# Mutating a nanobody against RimM

The target is ribosome maturation factor RimM from *Peptoniphilus*.

Target sequence: MKSKNDLTCIGEIINTFGIKGELKVRPFTDNIKRYSKLDYILLGQNKDSYEISSVRYDKGFVFLKLKGHDDINDVLKFKNSYLYIYDKDREKLPQGTFYVWDLIGKEVYDSNNEFLGILEKIDSYPANDVLVIKNENFRYYIPNVKEFVKDIGDVIIADPIEGMRE

Starting nanobody, numbered sequentially along the chain: ELQLVESGGGLVQAGGSLTVSCAASGFTFRRYLMGWSRQAPGKERELVAYIGVLGYIKYEDTVKGRFTISRDNAKNTLYLQMNSLKPEDTAMYYCARLNILDISNGYWGQGTQVTVSG

The two are predicted to dock like this:
Amino acid sequence: MKSKNDLTCIGEIINTFGIKGELKVRPFTDNIKRYSKLDYILLGQNKDSYEISSVRYDKGFVFLKLKGHDDINDVLKFKNSYLYIYDKDREKLPQGTFYVWDLIGKEVYDSNNEFLGILEKIDSYPANDVLVIKNENFRYYIPNVKEFVKDIGDVIIADPIEGMRE
Amino acid sequence: ELQLVESGGGLVQAGGSLTVSCAASGFTFRRYLMGWSRQAPGKERELVAYIGVLGYIKYEDTVKGRFTISRDNAKNTLYLQMNSLKPEDTAMYYCARLNILDISNGYWGQGTQVTVSG
Repeated sequence: MKSKNDLTCIGEIINTFGIKGELKVRPFTDNIKRYSKLDYILLGQNKDSYEISSVRYDKGFVFLKLKGHDDINDVLKFKNSYLYIYDKDREKLPQGTFYVWDLIGKEVYDSNNEFLGILEKIDSYPANDVLVIKNENFRYYIPNVKEFVKDIGDVIIADPIEGMRE
Repeated sequence: ELQLVESGGGLVQAGGSLTVSCAASGFTFRRYLMGWSRQAPGKERELVAYIGVLGYIKYEDTVKGRFTISRDNAKNTLYLQMNSLKPEDTAMYYCARLNILDISNGYWGQGTQVTVSG
């Protein structure tokens, strides 16, 4: 059982943006506009706390500025860092959808209950998300639509068709 | 042909322990989600626990902490160690290759009776 002081990963800093200290974030949550409700964020391996000075959104990405970090040289070190919140602050985010990190690592089976692999990542596209399922030497790329993804629970049930395996 | 053969049931005193096992054949055991269900007289069958291919384990709330599911893929065998048994655990216990979407469409053995006296 997680305590209120446990951490939830909510995104990844994938790059800096511009020269004024903005950080481009790939969010791991459905409702990215909730980032503006956060006063601070925990970053990186050490989980150091930083106050958020501004948030903006563009094309599915979150652009953050951290207080006191207004030059690109102040923020280059954060590239590829993960963003965290305390679990107590997770309750301030929208209910009703899984966060991506809650899904990564789940075992995936087909409707005949045969093992397909492990959910390695979710790729986002304009039409739908794609579940990337890692098996020993190959991957399935399964669109997250009811036609193919039958259930997302403690395990994932999905029925790939020919062409979804690479 | 698919076969699931349970064994190890019996009469046990309340508070006691018992391990039931299931020998599986006719399919590639290590590639399937496996589990245990039980059915008491006059009751619907209920899922007790299941175990995934890479070790994900789920227990029904009423048995959590008392029961331990495990599998031995080299022996094609599924186990259920039952501790701190209660009279309400009395049931026929069935090994299953589960269908999570529809429990009734799974593959079941003939079962092994566990009776907990009080």

All structures and changes in binding here come from computation, not measurement.

## V53A and Y56S

The V53A/Y56S mutant is predicted to be a poorer binder than the starting design. In the nanobody's CDR2, V53 rests against RimM's Y109 and F115, while Y56 touches and hydrogen-bonds to RimM's D154. The mutant cannot be placed reliably on the target, so neither mutation can be singled out.

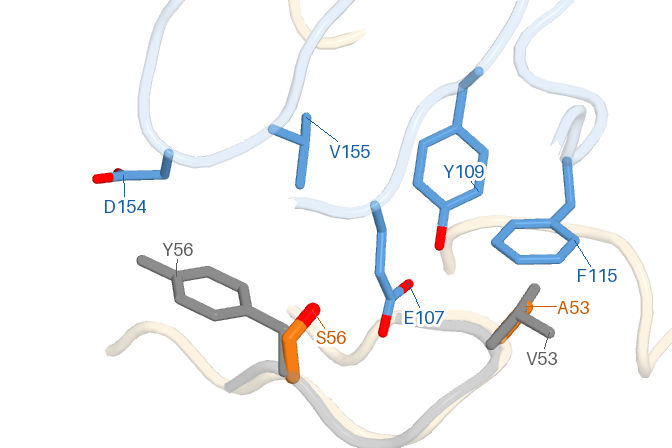
V53A and Y56S overlaid on the earlier pose, with old side chains gray, new ones orange, and RimM's E107, Y109, F115 and D154 blue. Each close-up shows one of several predicted models, with close polar atoms joined by dashes; the discussion ignores those that don't recur across predictions.

## Y32N and L54Y

For binding to RimM, Y32N with L54Y is computed to be unfavorable. Y32 in CDR1 lies against the target's N113 and E114, and L54 in CDR2 against its F115 and I118. One aromatic ring is removed and another added, but without a dependable pose their effects are unclear.

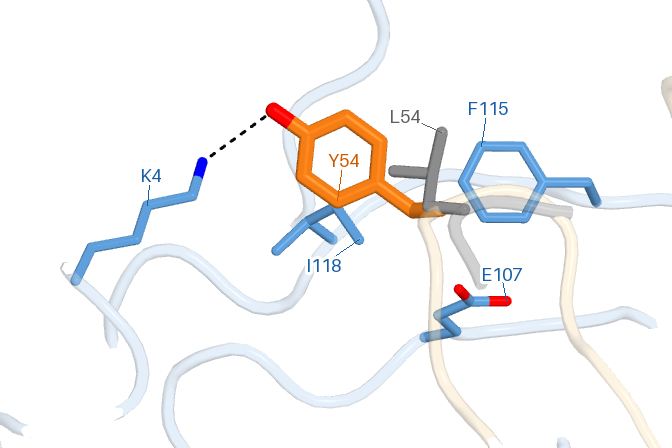
L54Y beside RimM's E107, F115 and I118.

## L33V and Y56K

Versus the starting design, L33V/Y56K is predicted to bind far worse. L33 in CDR1 contacts RimM's Y109, which a shorter valine may struggle to reach. Lysine could in principle pair with RimM's D154 in place of the tyrosine's hydrogen bond, but no trustworthy pose supports that idea.

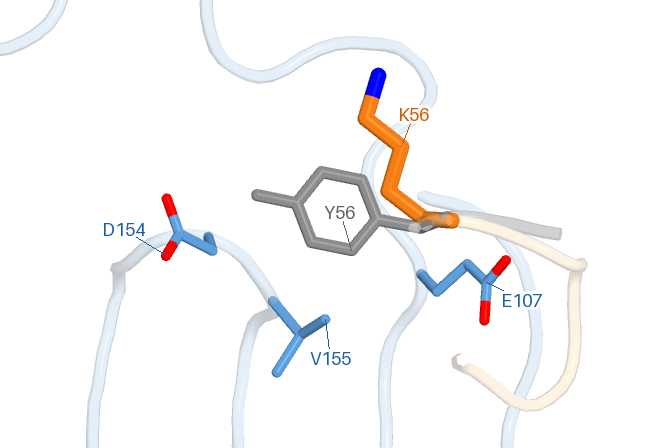
Y56K overlaid on the earlier pose, near RimM's E107, D154 and V155.

## V53A and L54A

It would seem that V53A and L54A leave predicted affinity higher. A53 keeps valine's backbone hydrogen bonds to RimM's E107 and Y109, and still touches its Y109 and F115. A54 keeps a backbone bond to the target's E107 and contact with F115, but now leans on E107 instead of I118. In CDR3, I100 gains contact with RimM's I157.

Backbone bonds need no large side chain, so smaller residues may let this loop settle more comfortably. This mutant becomes the current lead.

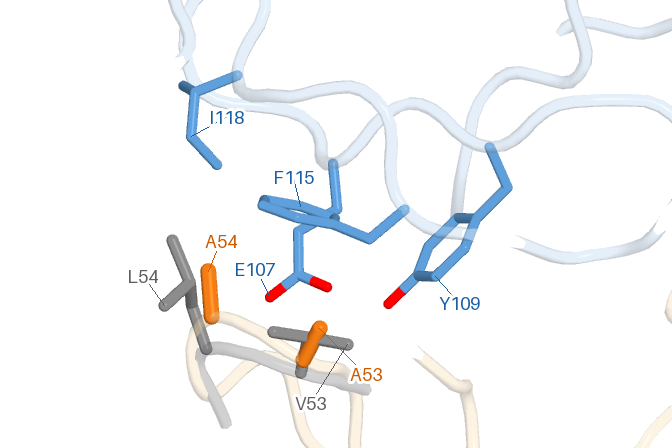
V53A and L54A with RimM's E107, Y109, F115 and I118.

## A54L and N99S

Bearing A54L and N99S, the nanobody is expected to bind less strongly than the current lead. Leucine reaches RimM's I118 again but stops packing against E107. In CDR3, serine loses asparagine's faint contact with the target's N113, while I100 picks up RimM's S111. The result fits a preference for alanine at 54, though N99S may contribute.

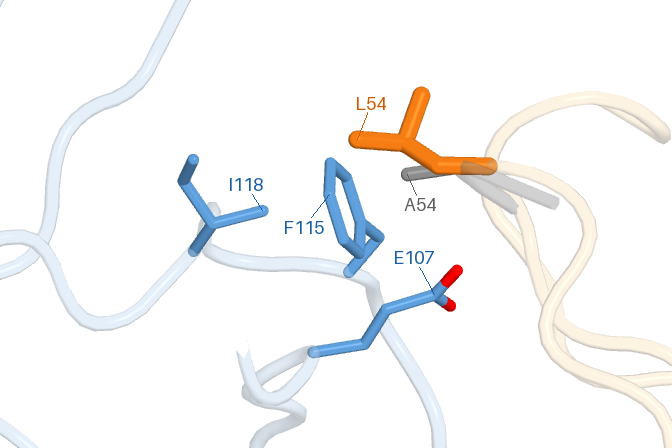
A54L near RimM's E107, F115 and I118.

## Y32L and N99S

The Y32L/N99S mutant is modelled as a severely compromised binder. Y32 offers a flat ring to RimM's N113 and E114, whereas N99 only grazes N113. Losing the ring is a plausible cause, but the mutations are not tested separately and no reliable pose emerges.

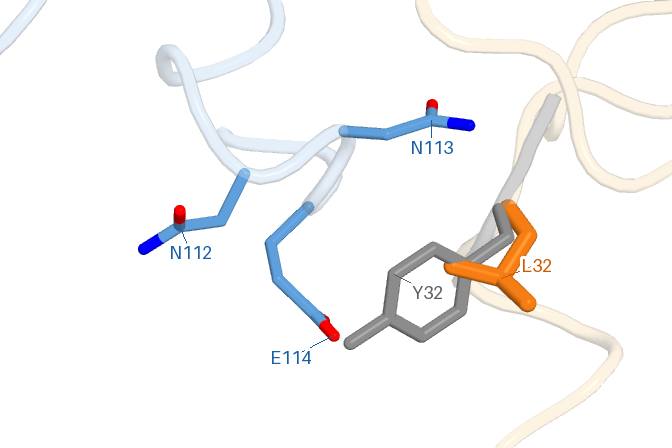
Y32L alongside RimM's N112, N113 and E114.

## Y56D and K58N

The prediction for Y56D with K58N is strongly unfavorable. Both original CDR2 residues contact RimM's D154, and K58 forms a salt bridge with it. The mutant's placement is uncertain, but removing a positive charge and adding a negative one near the target's acidic E107 and D154 probably creates repulsion.

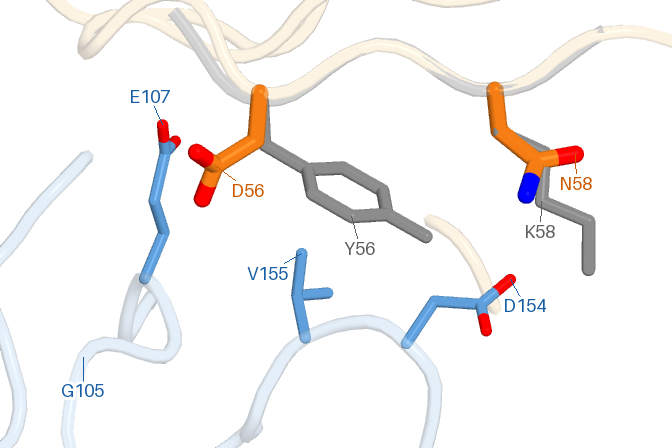
Y56D and K58N overlaid on the earlier pose, with RimM's G105, E107, D154 and V155.

## Y50H and Y56N

Compared with the current lead, Y50H/Y56N is predicted to bind worse. Y50 in CDR2 hydrogen-bonds to RimM's D154, which the shorter histidine hardly reaches. N56 retains its contacts with the target's E107 and adds a hydrogen bond to the G105 backbone, but lets go of D154. R31 and A53 also lose packing against RimM's E114 and Y109, respectively. One new bond apparently cannot repay these losses.

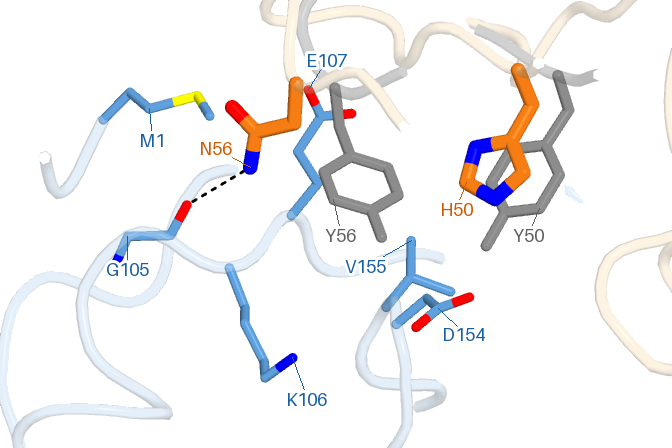
Y50H and Y56N with RimM's G105, E107 and D154.

## A53L and A54L

Together, A53L and A54L appear to leave computed affinity much lower. Both alanines sit against RimM's F115 while their backbones bond to its E107. Two leucines may crowd the loop out of position, although there is no dependable pose to confirm this.

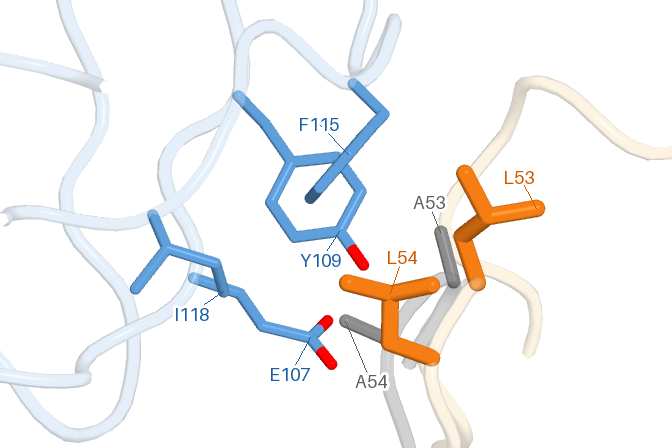
A53L and A54L among RimM's E107, Y109, F115 and I118.

## G55S and I100Q

With G55S and I100Q, the nanobody is predicted to bind far less strongly. G55 in CDR2 makes a backbone hydrogen bond to RimM's E107, and I100 nestles against the target's Y109, V155 and I157. Serine may restrict the loop, and polar glutamine may suit that hydrophobic patch poorly. The mutant cannot be placed with confidence, so both explanations stay open.

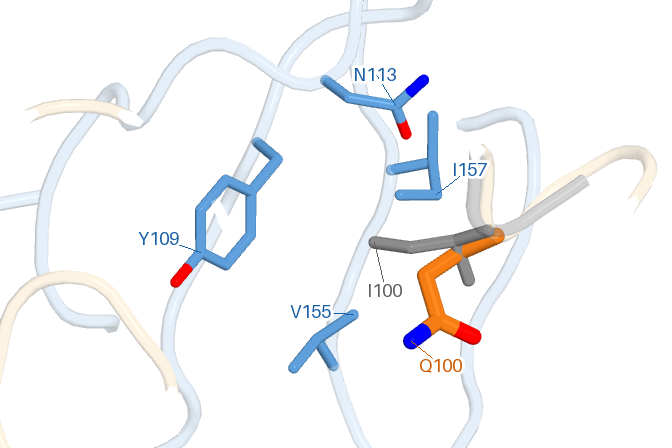
I100Q with RimM's Y109, N113, V155 and I157.

## L33V and N99T

In the prediction, L33V/N99T behaves as a much weaker binder. L33 contacts RimM's Y109 and N99 merely brushes its N113, while the mutant has no convincing pose. Both mutants containing L33V fare very poorly, suggesting that leucine's reach matters, though neither isolates it.

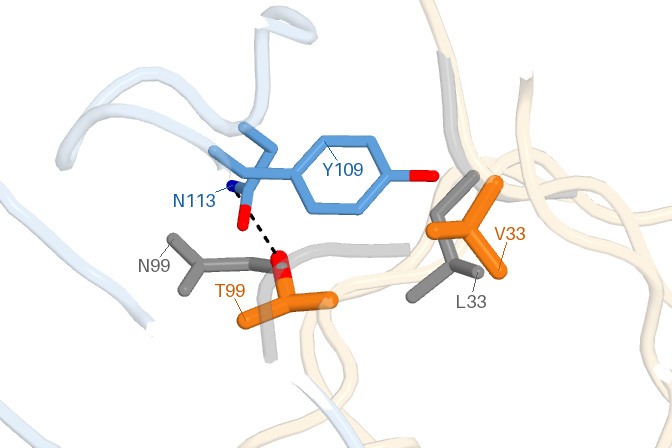
L33V and N99T with RimM's Y109 and N113.

## R31K and I103R

Pairing R31K with I103R is computed to be favorable. In CDR1, lysine preserves arginine's packing against RimM's E114 and its backbone bond to F115, and adds a salt bridge to E114. In CDR3, I103 has no consistent target contact, and arginine only skims RimM's V155.

The salt bridge is an appealing explanation, but R103's extra positive charge could also suit this acidic surface. Both mutations join the current lead.

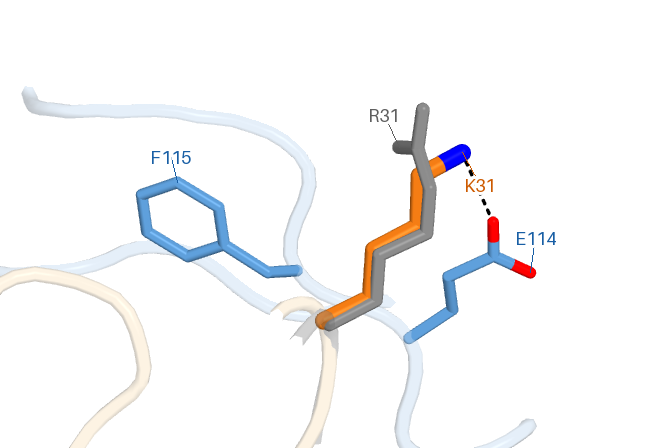
R31K beside RimM's E114 and F115.

## N99D and I100V

Against the current lead, N99D/I100V is predicted to bind better. D99, like asparagine, only grazes RimM's N113. V100 keeps isoleucine's backbone bond to N113 and its packing against the target's Y109, N113 and I157, but loses V155. These contacts do not explain the gain. Both mutations are carried forward.

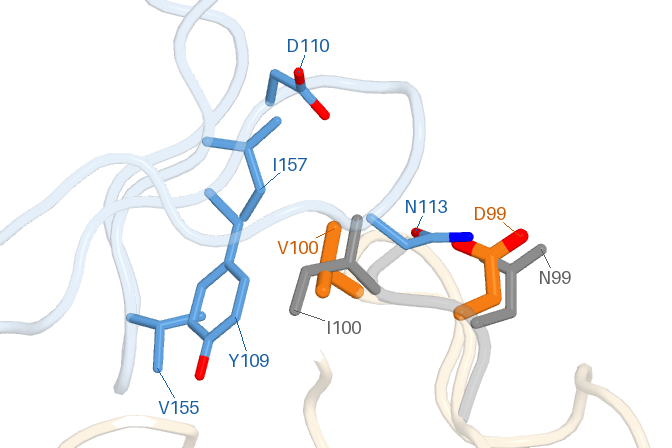
N99D and I100V with RimM's Y109, N113, V155 and I157.

## Y50K and A53V

Y50K and A53V seem to leave modelled affinity lower. K50 replaces the hydrogen bond to RimM's D154 with a salt bridge, and V53 makes the same contacts as alanine. Y32 and Y56 gain hydrogen bonds to the target's E114 and D154, respectively, but K31 loses both its salt bridge and its packing with E114. That loss, or valine's bulk, may outweigh the new bonds.

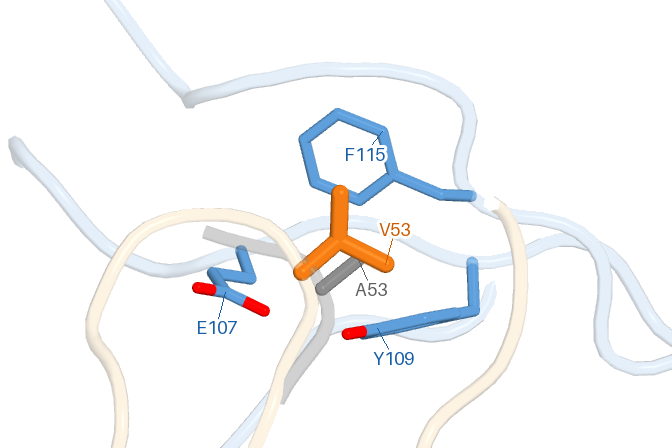
A53V against RimM's E107, Y109 and F115.

## G52R and A54Y

Carrying G52R and A54Y, the nanobody is expected to bind much less strongly. G52 in CDR2 scarcely meets the target, whereas arginine contacts RimM's E107 and V155 and forms a salt bridge with D154. R103 also pairs with D154, and Y54 extends to RimM's I118.

However, L33 loses the target's Y109, Y50 its hydrogen bond to D154, and A53 its backbone bond to E107. The larger side chains appear to make their contacts at the expense of the existing fit.

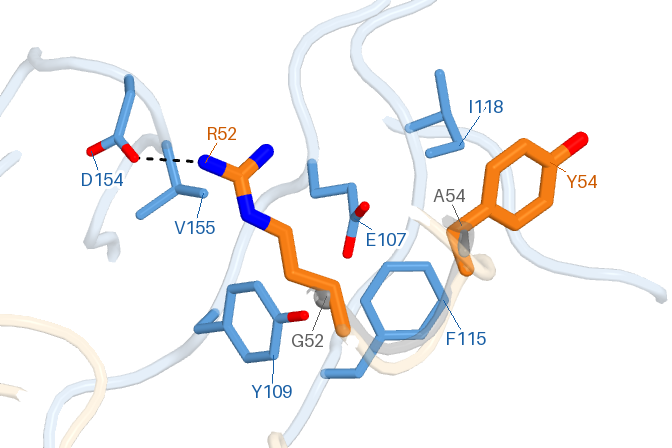
G52R and A54Y with RimM's E107, Y109, F115, I118, D154 and V155.

## A53Q and D99Y

The A53Q/D99Y mutant is predicted to be a far poorer binder than the current lead. Q53 keeps both backbone bonds but stops packing against RimM's Y109, and neighboring A54 loses the target's F115. Y99 still only brushes RimM's N113. Glutamine may be too large here, though removing the aspartate could also matter.

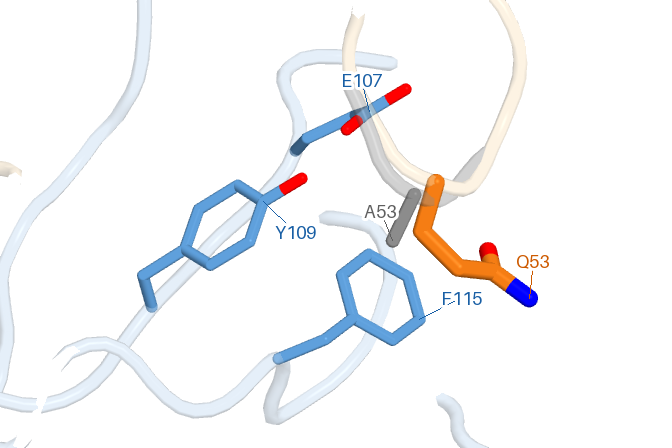
A53Q near RimM's E107, Y109 and F115.

## The final design

The best design combines R31K, V53A, L54A, N99D, I100V and I103R. It is predicted to bind far better than the starting nanobody, with moderate confidence in the modelled interface.

Final sequence: ELQLVESGGGLVQAGGSLTVSCAASGFTFRKYLMGWSRQAPGKERELVAYIGAAGYIKYEDTVKGRFTISRDNAKNTLYLQMNSLKPEDTAMYYCARLDVLDRSNGYWGQGTQVTVSG

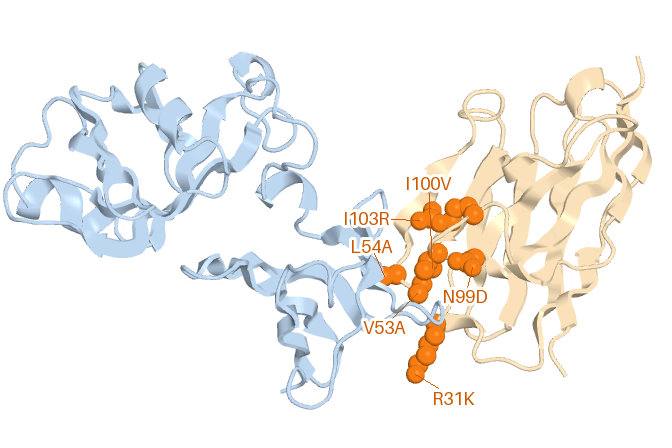
The final complex, with RimM pale blue, the nanobody pale orange, and side chains that differ from the start as orange spheres.

## What RimM wants from a binder

The predictions favor a compact CDR2 whose backbone at 53–56 hydrogen-bonds to RimM's E107. Alanines at 53 and 54, flanked by glycines at 52 and 55, suit the surface around the target's Y109 and F115. Nearby, the nanobody's Y50, Y56 and K58 offer RimM's D154 a hydrogen bond, a ring to rest against and a positive charge.

In CDR1, the favored residues are lysine at 31 for the target's E114, tyrosine at 32 for N113, and leucine at 33 for Y109. In CDR3, hydrophobic V100 and L101 cover RimM's I157. D99 and R103 belong to favorable pairs but make little direct contact.

Because the mutations come in pairs, these individual preferences are inferences. Taken together, the predictions argue against bulk at 52–54, shortening L33, replacing the interface tyrosines, putting a polar residue at 100, or bringing negative charge near RimM's E107 and D154.